# Editing a nanobody against Listeria RNA polymerase factor sigma-70

Target sequence: MYNEAKSFSEGAKSDLTNEREQMNEMDLLTLARGGSTDALEYFFDKYQSIVYWKATQYFLQGAEREDLIQEGMIGLFKAIRDFNPEREASFKSFAEICINRQLLSAVKRGSRKKK

Starting nanobody: QVQLVESGGGLVQAGDSLRLSCAASGRTSDDTVDGWFRQALGKEREFVAVIHSSFDSAYYTDSVKGRFTISRDNAKNTVYLQMNSLKPEDTAVYYCARRYSVYGVLFNRPNGYDYWGQGTQVTVSS

A model of the two together, with the target as the first chain:
Amino acid sequence: MYNEAKSFSEGAKSDLTNEREQMNEMDLLTLARGGSTDALEYFFDKYQSIVYWKATQYFLQGAEREDLIQEGMIGLFKAIRDFNPEREASFKSFAEICINRQLLSAVKRGSRKKK
Amino acid sequence: QVQLVESGGGLVQAGDSLRLSCAASGRTSDDTVDGWFRQALGKEREFVAVIHSSFDSAYYTDSVKGRFTISRDNAKNTVYLQMNSLKPEDTAVYYCARRYSVYGVLFNRPNGYDYWGQGTQVTVSS
Repeated sequence: MYNEAKSFSEGAKSDLTNEREQMNEMDLLTLARGGSTDALEYFFDKYQSIVYWKATQYFLQGAEREDLIQEGMIGLFKAIRDFNPEREASFKSFAEICINRQLLSAVKRGSRKKK
Repeated sequence: QVQLVESGGGLVQAGDSLRLSCAASGRTSDDTVDGWFRQALGKEREFVAVIHSSFDSAYYTDSVKGRFTISRDNAKNTVYLQMNSLKPEDTAVYYCARRYSVYGVLFNRPNGYDYWGQGTQVTVSS
């Protein structure tokens, strides 16, 4: 099932009814938490733009770290691990928070290290 | 296939305002990133502003922050750059650019963009 998930999700938003009938994002989240690498790839392919968007902000503010993207990806992984639809409005919003929190922490550590 | 056409450039005096437009044609995805870059004579193309179609925020280079505003009109498939309080150092050819890739290159880097307009000249006299 997963090896078609990336192609299925690329089947575009015009096919949303078909997506709901076959698999939804919450089912993919359960698989990802269970160790499915294909389900993890779906979330990273779909949501890693958030990492690059937030990292661009920190770079423009002068936080030039070679590992900043990697730190953001850790934040996205934490969002996959911790998202609870009963407590959060959406996965995207929660991922934005997790990624930003991780990046900010990494930027602060870099500043202390240089002292 | 996407084509980008800038308009709205011209010769103005310091302190004036201009609004640049970037009209996109062709099919577009929902997840695009649009940017404005500029190139002054004898200099490399530099980042000015960027907006993401999925986020409600924009980033700016420091020298234009507070003076320039990037915006997007989805109904017209058009991206704008409102330039207020123009200075002679803003003189450049302004390019709009669009990308569909979501990783690999930070969004303020020109080499991450797939499509470019032909440019519009902005000249600010003192």

The site was a helical surface around target Tyr52, Trp53, Thr56 and Leu60, contacted mainly by the nanobody's CDR2 and CDR3 loops. Numbering is sequential along each chain, not by an antibody scheme. All structures and binding effects were computed, not measured, and may be mistaken. Each mutant was made from, and compared with, the best binder so far, called the baseline.

## Asp30 to Glu, Gly104 to Ser

The modelled interaction became much weaker. CDR1 position 30 made no steady contact either way. In CDR3, the Gly104 backbone had hydrogen-bonded to target Tyr52, whereas serine only grazed it. Adding a side chain may have disturbed the loop.

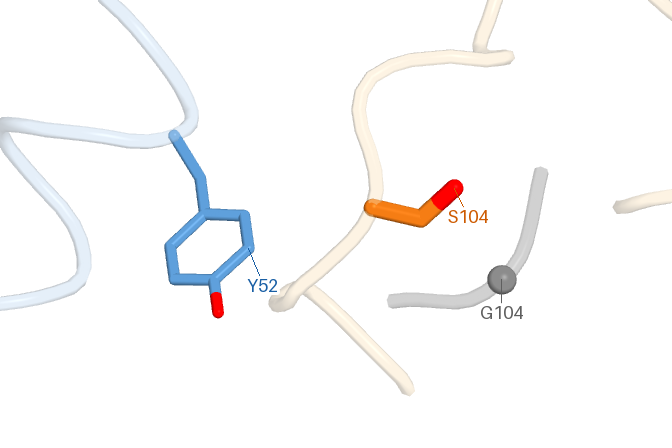
Gly104 to Ser near target Tyr52, old binder overlaid on the new pose, with old side chains gray, new ones orange and target residues blue. Throughout, dashed lines are the polar contacts of just the one model drawn; some don't hold up in repeat predictions, and the text doesn't count them.

## Val50 to Tyr, Arg109 to Phe

The calculation strongly disfavored this mutant, which had no reliable pose. In CDR2, Val50 had rested against target Trp53, where tyrosine may have been too bulky. Arg109 in CDR3 had only brushed target Phe59.

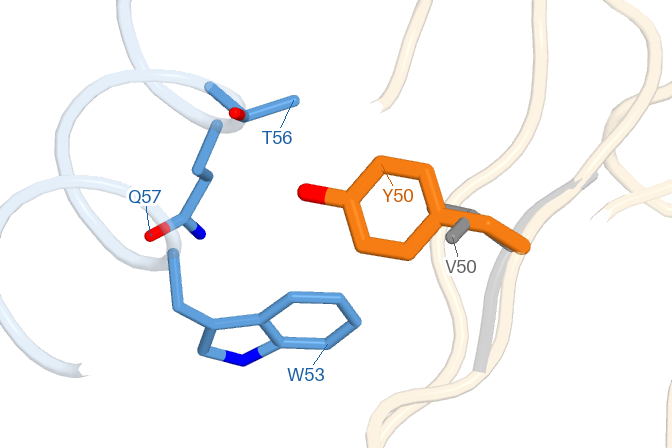
Val50 to Tyr, overlaid on the earlier pose, with target Trp53, Thr56 and Gln57.

## Tyr59 to Lys, Phe107 to Val

The predicted effect was strongly negative. Tyr59 in CDR2 and Phe107 in CDR3 had both packed against target Trp53 and Thr56. The nanobody now sat differently, with Lys59 disengaged and Val107 skimming target Gln70 and Ile74, suggesting that too much hydrophobic surface had been removed.

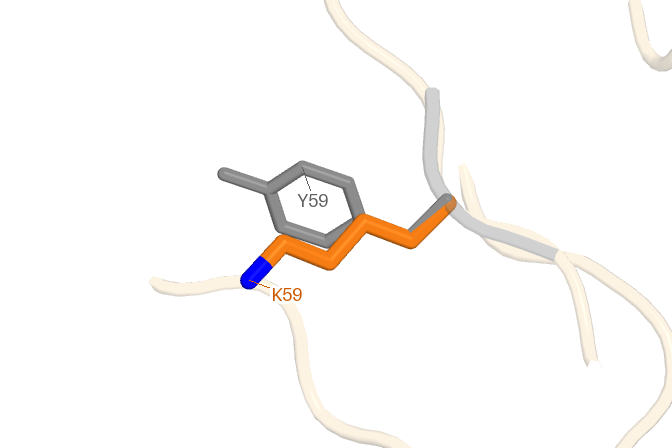
Tyr59 to Lys, old binder overlaid on the new pose, with no target residue close enough to draw.

## Asp30 to Ser, Ser53 to Pro, Val102 to Ile

This mutant scored far below the baseline and could not be placed confidently. Of the three original residues, only Val102 in CDR3 had held a contact, with target Ser49. Proline may have distorted CDR2, but the cause was unresolved.

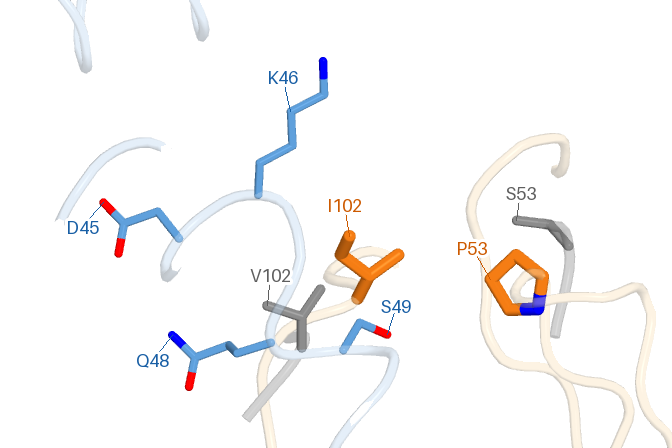
Val102 to Ile and Ser53 to Pro, overlaid on the earlier pose, with target Asp45, Lys46, Gln48 and Ser49.

## His52 to Asn, Tyr103 to Arg

A much weaker binder was expected, and its pose was uncertain. His52 in CDR2 had hydrogen-bonded to target Ser49 and packed against Trp53, while Tyr103 in CDR3 had covered target Gln48 and Tyr52. Asparagine may have been too small and polar to replace the histidine ring.

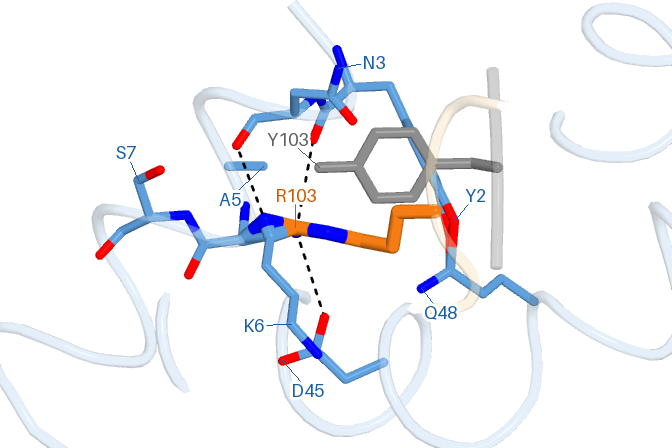
Tyr103 to Arg with target Asp45, Gln48 and residues near the target's N-terminus.

## Asp30 to Ser, Tyr103 to Lys, Arg109 to Glu

The modelled interaction became stronger, and this mutant became the baseline. None of the new side chains held a steady contact. Binder Val102 took over the packing of Tyr103 against target Gln48 and Tyr52, while binder Gly104 lost its hydrogen bond. CDR3 may have settled differently, but the contacts did not clearly explain the gain.

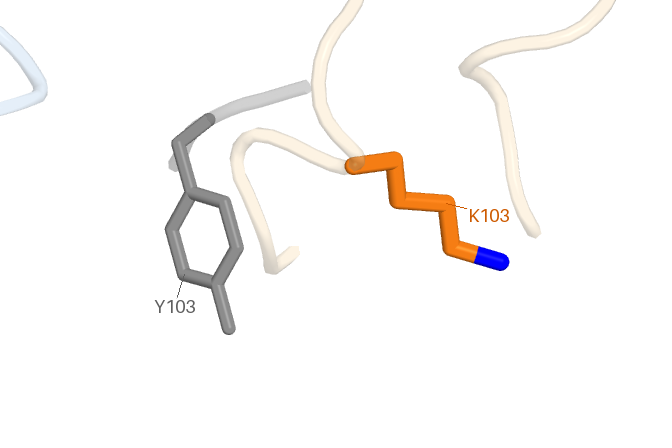
Tyr103 to Lys, old binder overlaid on the new pose, with no target residue close enough to draw.

## Tyr59 to His, Val105 to Thr

The predicted effect was about neutral, and the baseline was kept. Histidine preserved the packing of Tyr59 against target Trp53, Thr56, Gln57 and Leu60, and its hydrogen bond to the Trp53 backbone, but not its other hydrogen bonds. CDR3 position 105 remained peripheral.

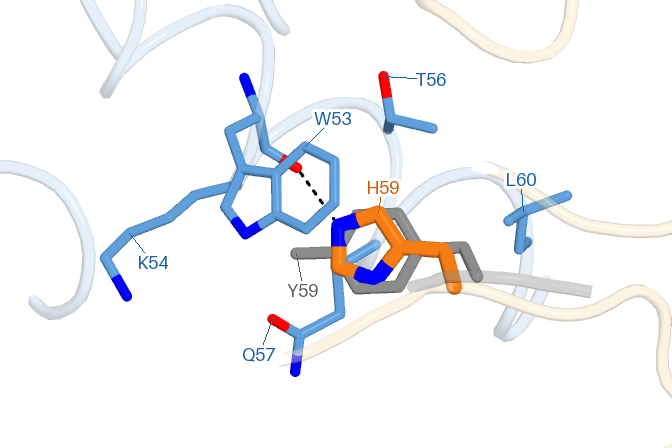
Tyr59 to His with target Trp53, Thr56, Gln57 and Leu60.

## Val102 to Ser, Leu106 to Pro

This pair was heavily disfavored by the calculation. Serine largely gave up valine's packing against target Gln48, Ser49 and Tyr52. Leu106 had reached target Ala55, Phe59 and Ile69, whereas proline kept only Phe59. Both edits thinned the nonpolar surface of CDR3, a plausible cause.

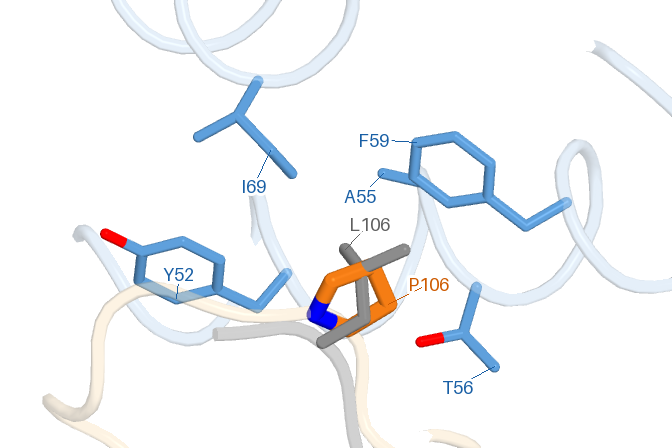
Leu106 to Pro with target Ala55, Phe59 and Ile69.

## Phe55 to Leu, Asn108 to Asp

The mutant scored well below the baseline. In CDR2, Leu55 still packed against target Ile50 and Trp53 but exchanged Lys92 for Glu96. In CDR3, Asn108 had touched target Thr56, Phe59 and Leu60, and aspartate kept only Leu60. A charge beside these hydrophobic residues may have been costly.

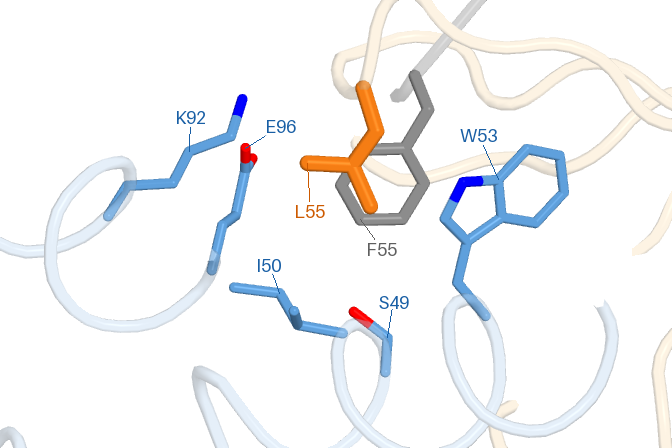
Phe55 to Leu with target Ile50, Trp53, Lys92 and Glu96.

## Val50 to Ala, Tyr59 to Phe, Val102 to Leu

This combination was expected to be a weaker binder. Ala50 scarcely reached target Trp53, and Leu102 retained only target Ser49. Position 59 kept its packing but, without the hydroxyl, lost its hydrogen bonds. The looser fit at either former valine may have contributed.

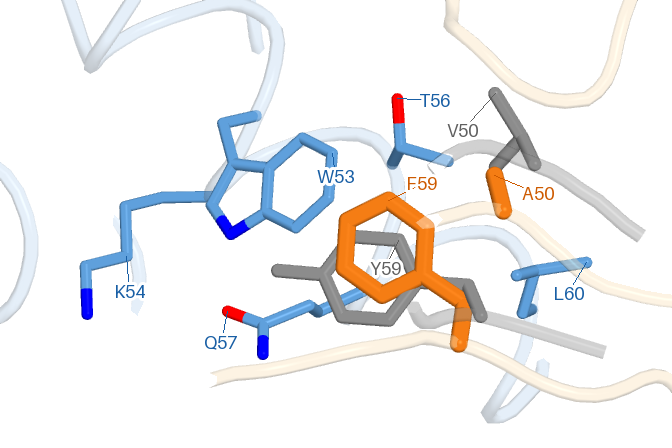
Tyr59 to Phe and Val50 to Ala with target Trp53, Thr56, Gln57 and Leu60.

## Val50 to Leu, Phe107 to Leu

The modelled interaction weakened sharply. Both original residues had packed against target Trp53. In the altered pose, Leu107 lay against target Asp27 and Thr30, and Leu50 made only glancing contact. Shape, and not just hydrophobicity, appeared to matter here.

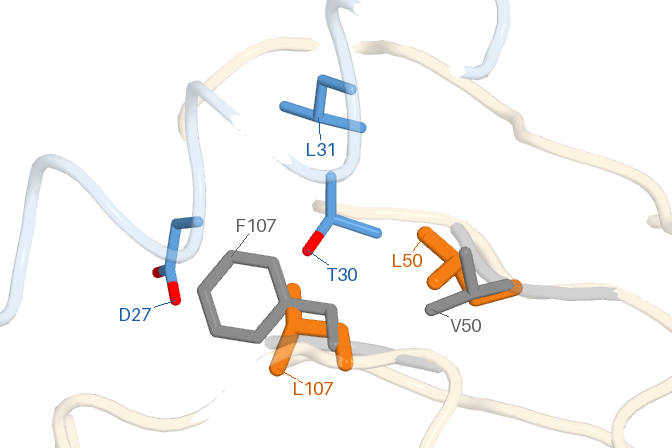
Phe107 to Leu and Val50 to Leu, old binder overlaid on the new pose, with target Asp27, Thr30 and Leu31.

## Ser54 to Trp, Tyr59 to Ser, Val102 to Tyr

The predicted effect was very negative, and no dependable pose emerged. Serine was probably too short to replace Tyr59 across target Trp53 to Leu60. Large rings also replaced Ser54, a CDR2 residue near target Lys92, and the packed Val102, so no single cause could be assigned.

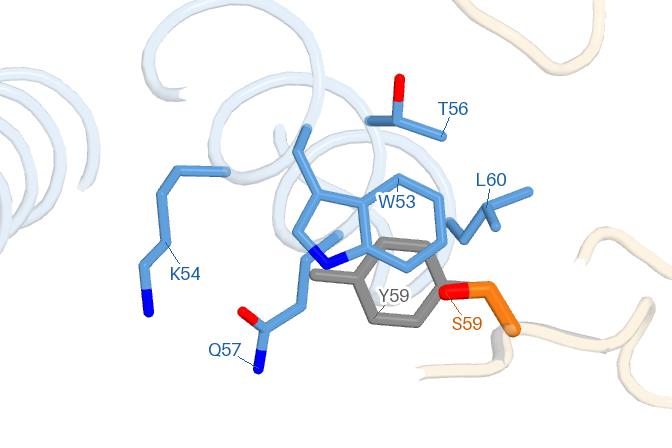
Tyr59 to Ser, overlaid on the earlier pose, with target Trp53, Thr56, Gln57 and Leu60.

## Phe55 to Trp, Ser57 to Phe, Phe107 to Tyr

These edits scored far below the baseline. Trp55 and Tyr107 kept their predecessors' contacts. In CDR2, Phe57 packed against target Trp53, to which serine had hydrogen-bonded, and binder His52 lost its bond to target Ser49. Crowding was possible, but the contacts did not account for so large a drop.

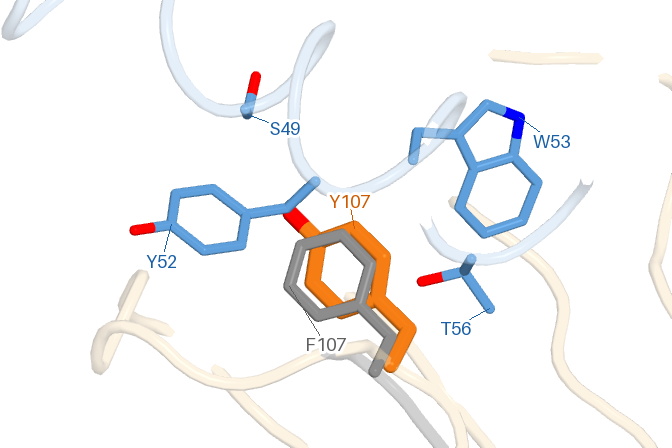
Phe107 to Tyr with target Ser49, Tyr52, Trp53 and Thr56.

## His52 to Met, Ser54 to Tyr, Tyr59 to Met

Predicted binding was essentially unchanged, so the baseline stayed. Both methionines preserved packing against target Trp53 while giving up hydrogen bonds. Tyr54 added packing against target Ile50 and Lys92 and a backbone hydrogen bond to the latter, which may have offset any loss.

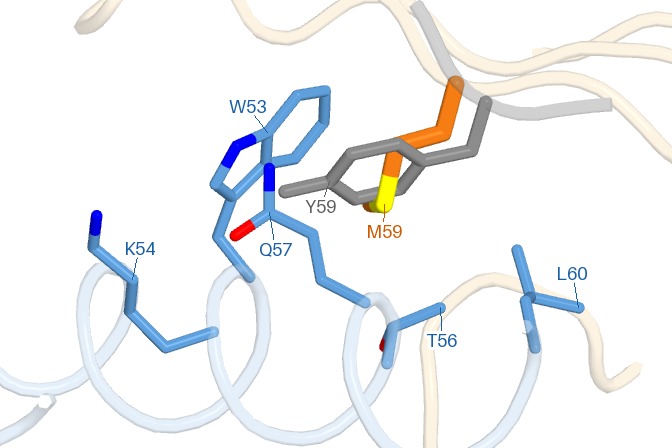
Tyr59 to Met with target Trp53, Thr56, Gln57 and Leu60.

## Tyr59 to Arg, Asn108 to Asp

The calculation strongly disfavored this pair. Arg59 contacted target Trp53 and Gln57 but no longer covered Thr56 or Leu60, and Asp108 again lost target Thr56. This largely uncharged patch seemed poorly suited to charged side chains.

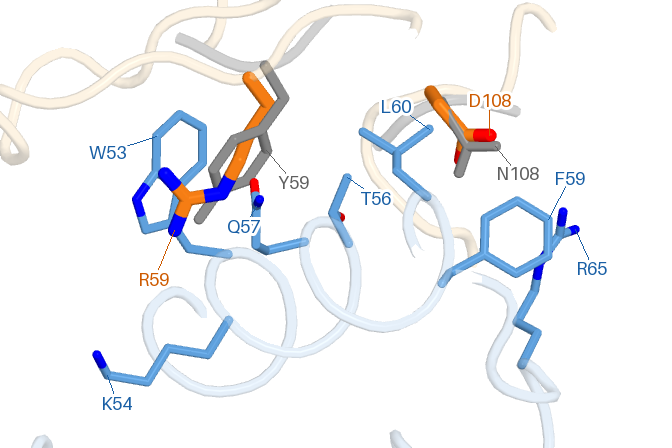
Tyr59 to Arg and Asn108 to Asp with target Trp53, Thr56, Gln57, Phe59 and Leu60.

## Phe55 to Thr, Tyr59 to Leu

The mutant scored above the baseline and replaced it. Leu59 packed against target Trp53, Thr56, Gln57 and Leu60 without tyrosine's hydrogen bonds. Thr55 shed phenylalanine's packing and only brushed target Lys92, while binder Ser57 switched from hydrogen bonding to packing against target Trp53. A better nonpolar fit was plausible, although neither edit was tested alone.

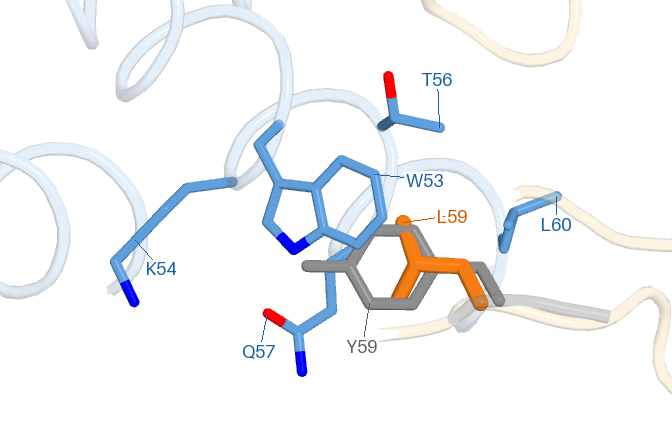
Tyr59 to Leu with target Trp53, Thr56, Gln57 and Leu60.

## Final design and target preferences

The best design carried Asp30 to Ser, Phe55 to Thr, Tyr59 to Leu, Tyr103 to Lys and Arg109 to Glu. It scored above the starting nanobody, with a confidently predicted interface.

Final sequence: QVQLVESGGGLVQAGDSLRLSCAASGRTSSDTVDGWFRQALGKEREFVAVIHSSTDSALYTDSVKGRFTISRDNAKNTVYLQMNSLKPEDTAVYYCARRYSVKGVLFNEPNGYDYWGQGTQVTVSS

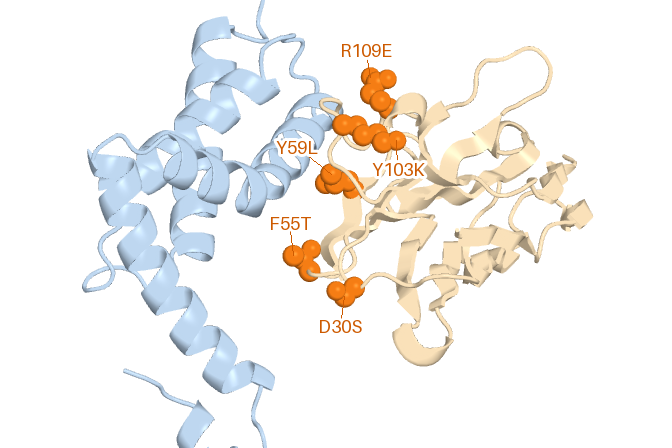
The final complex, with the target pale blue, the binder pale orange and side chains that differ from the start as orange spheres.

The predictions favored close, mostly nonpolar packing. Binder Val50, His52, Ser57, Leu59 and Phe107 surrounded target Trp53, and the Phe107 backbone hydrogen-bonded to target Thr56. Binder Val102 covered target Gln48 and Tyr52, Leu106 reached target Ala55, Phe59 and Ile69, and Asn108 joined framework Phe47 against target Leu60.

Binder position 59 appeared to need a medium or large uncharged side chain, with hydrogen bonding optional, and position 55 did not require a ring. The predictions favored keeping Val50, Val102, Leu106 and Phe107, and avoiding positive charge or serine at 59, aspartate at 108, and proline at 53 or 106. Because every mutant combined edits, these preferences remained inferences.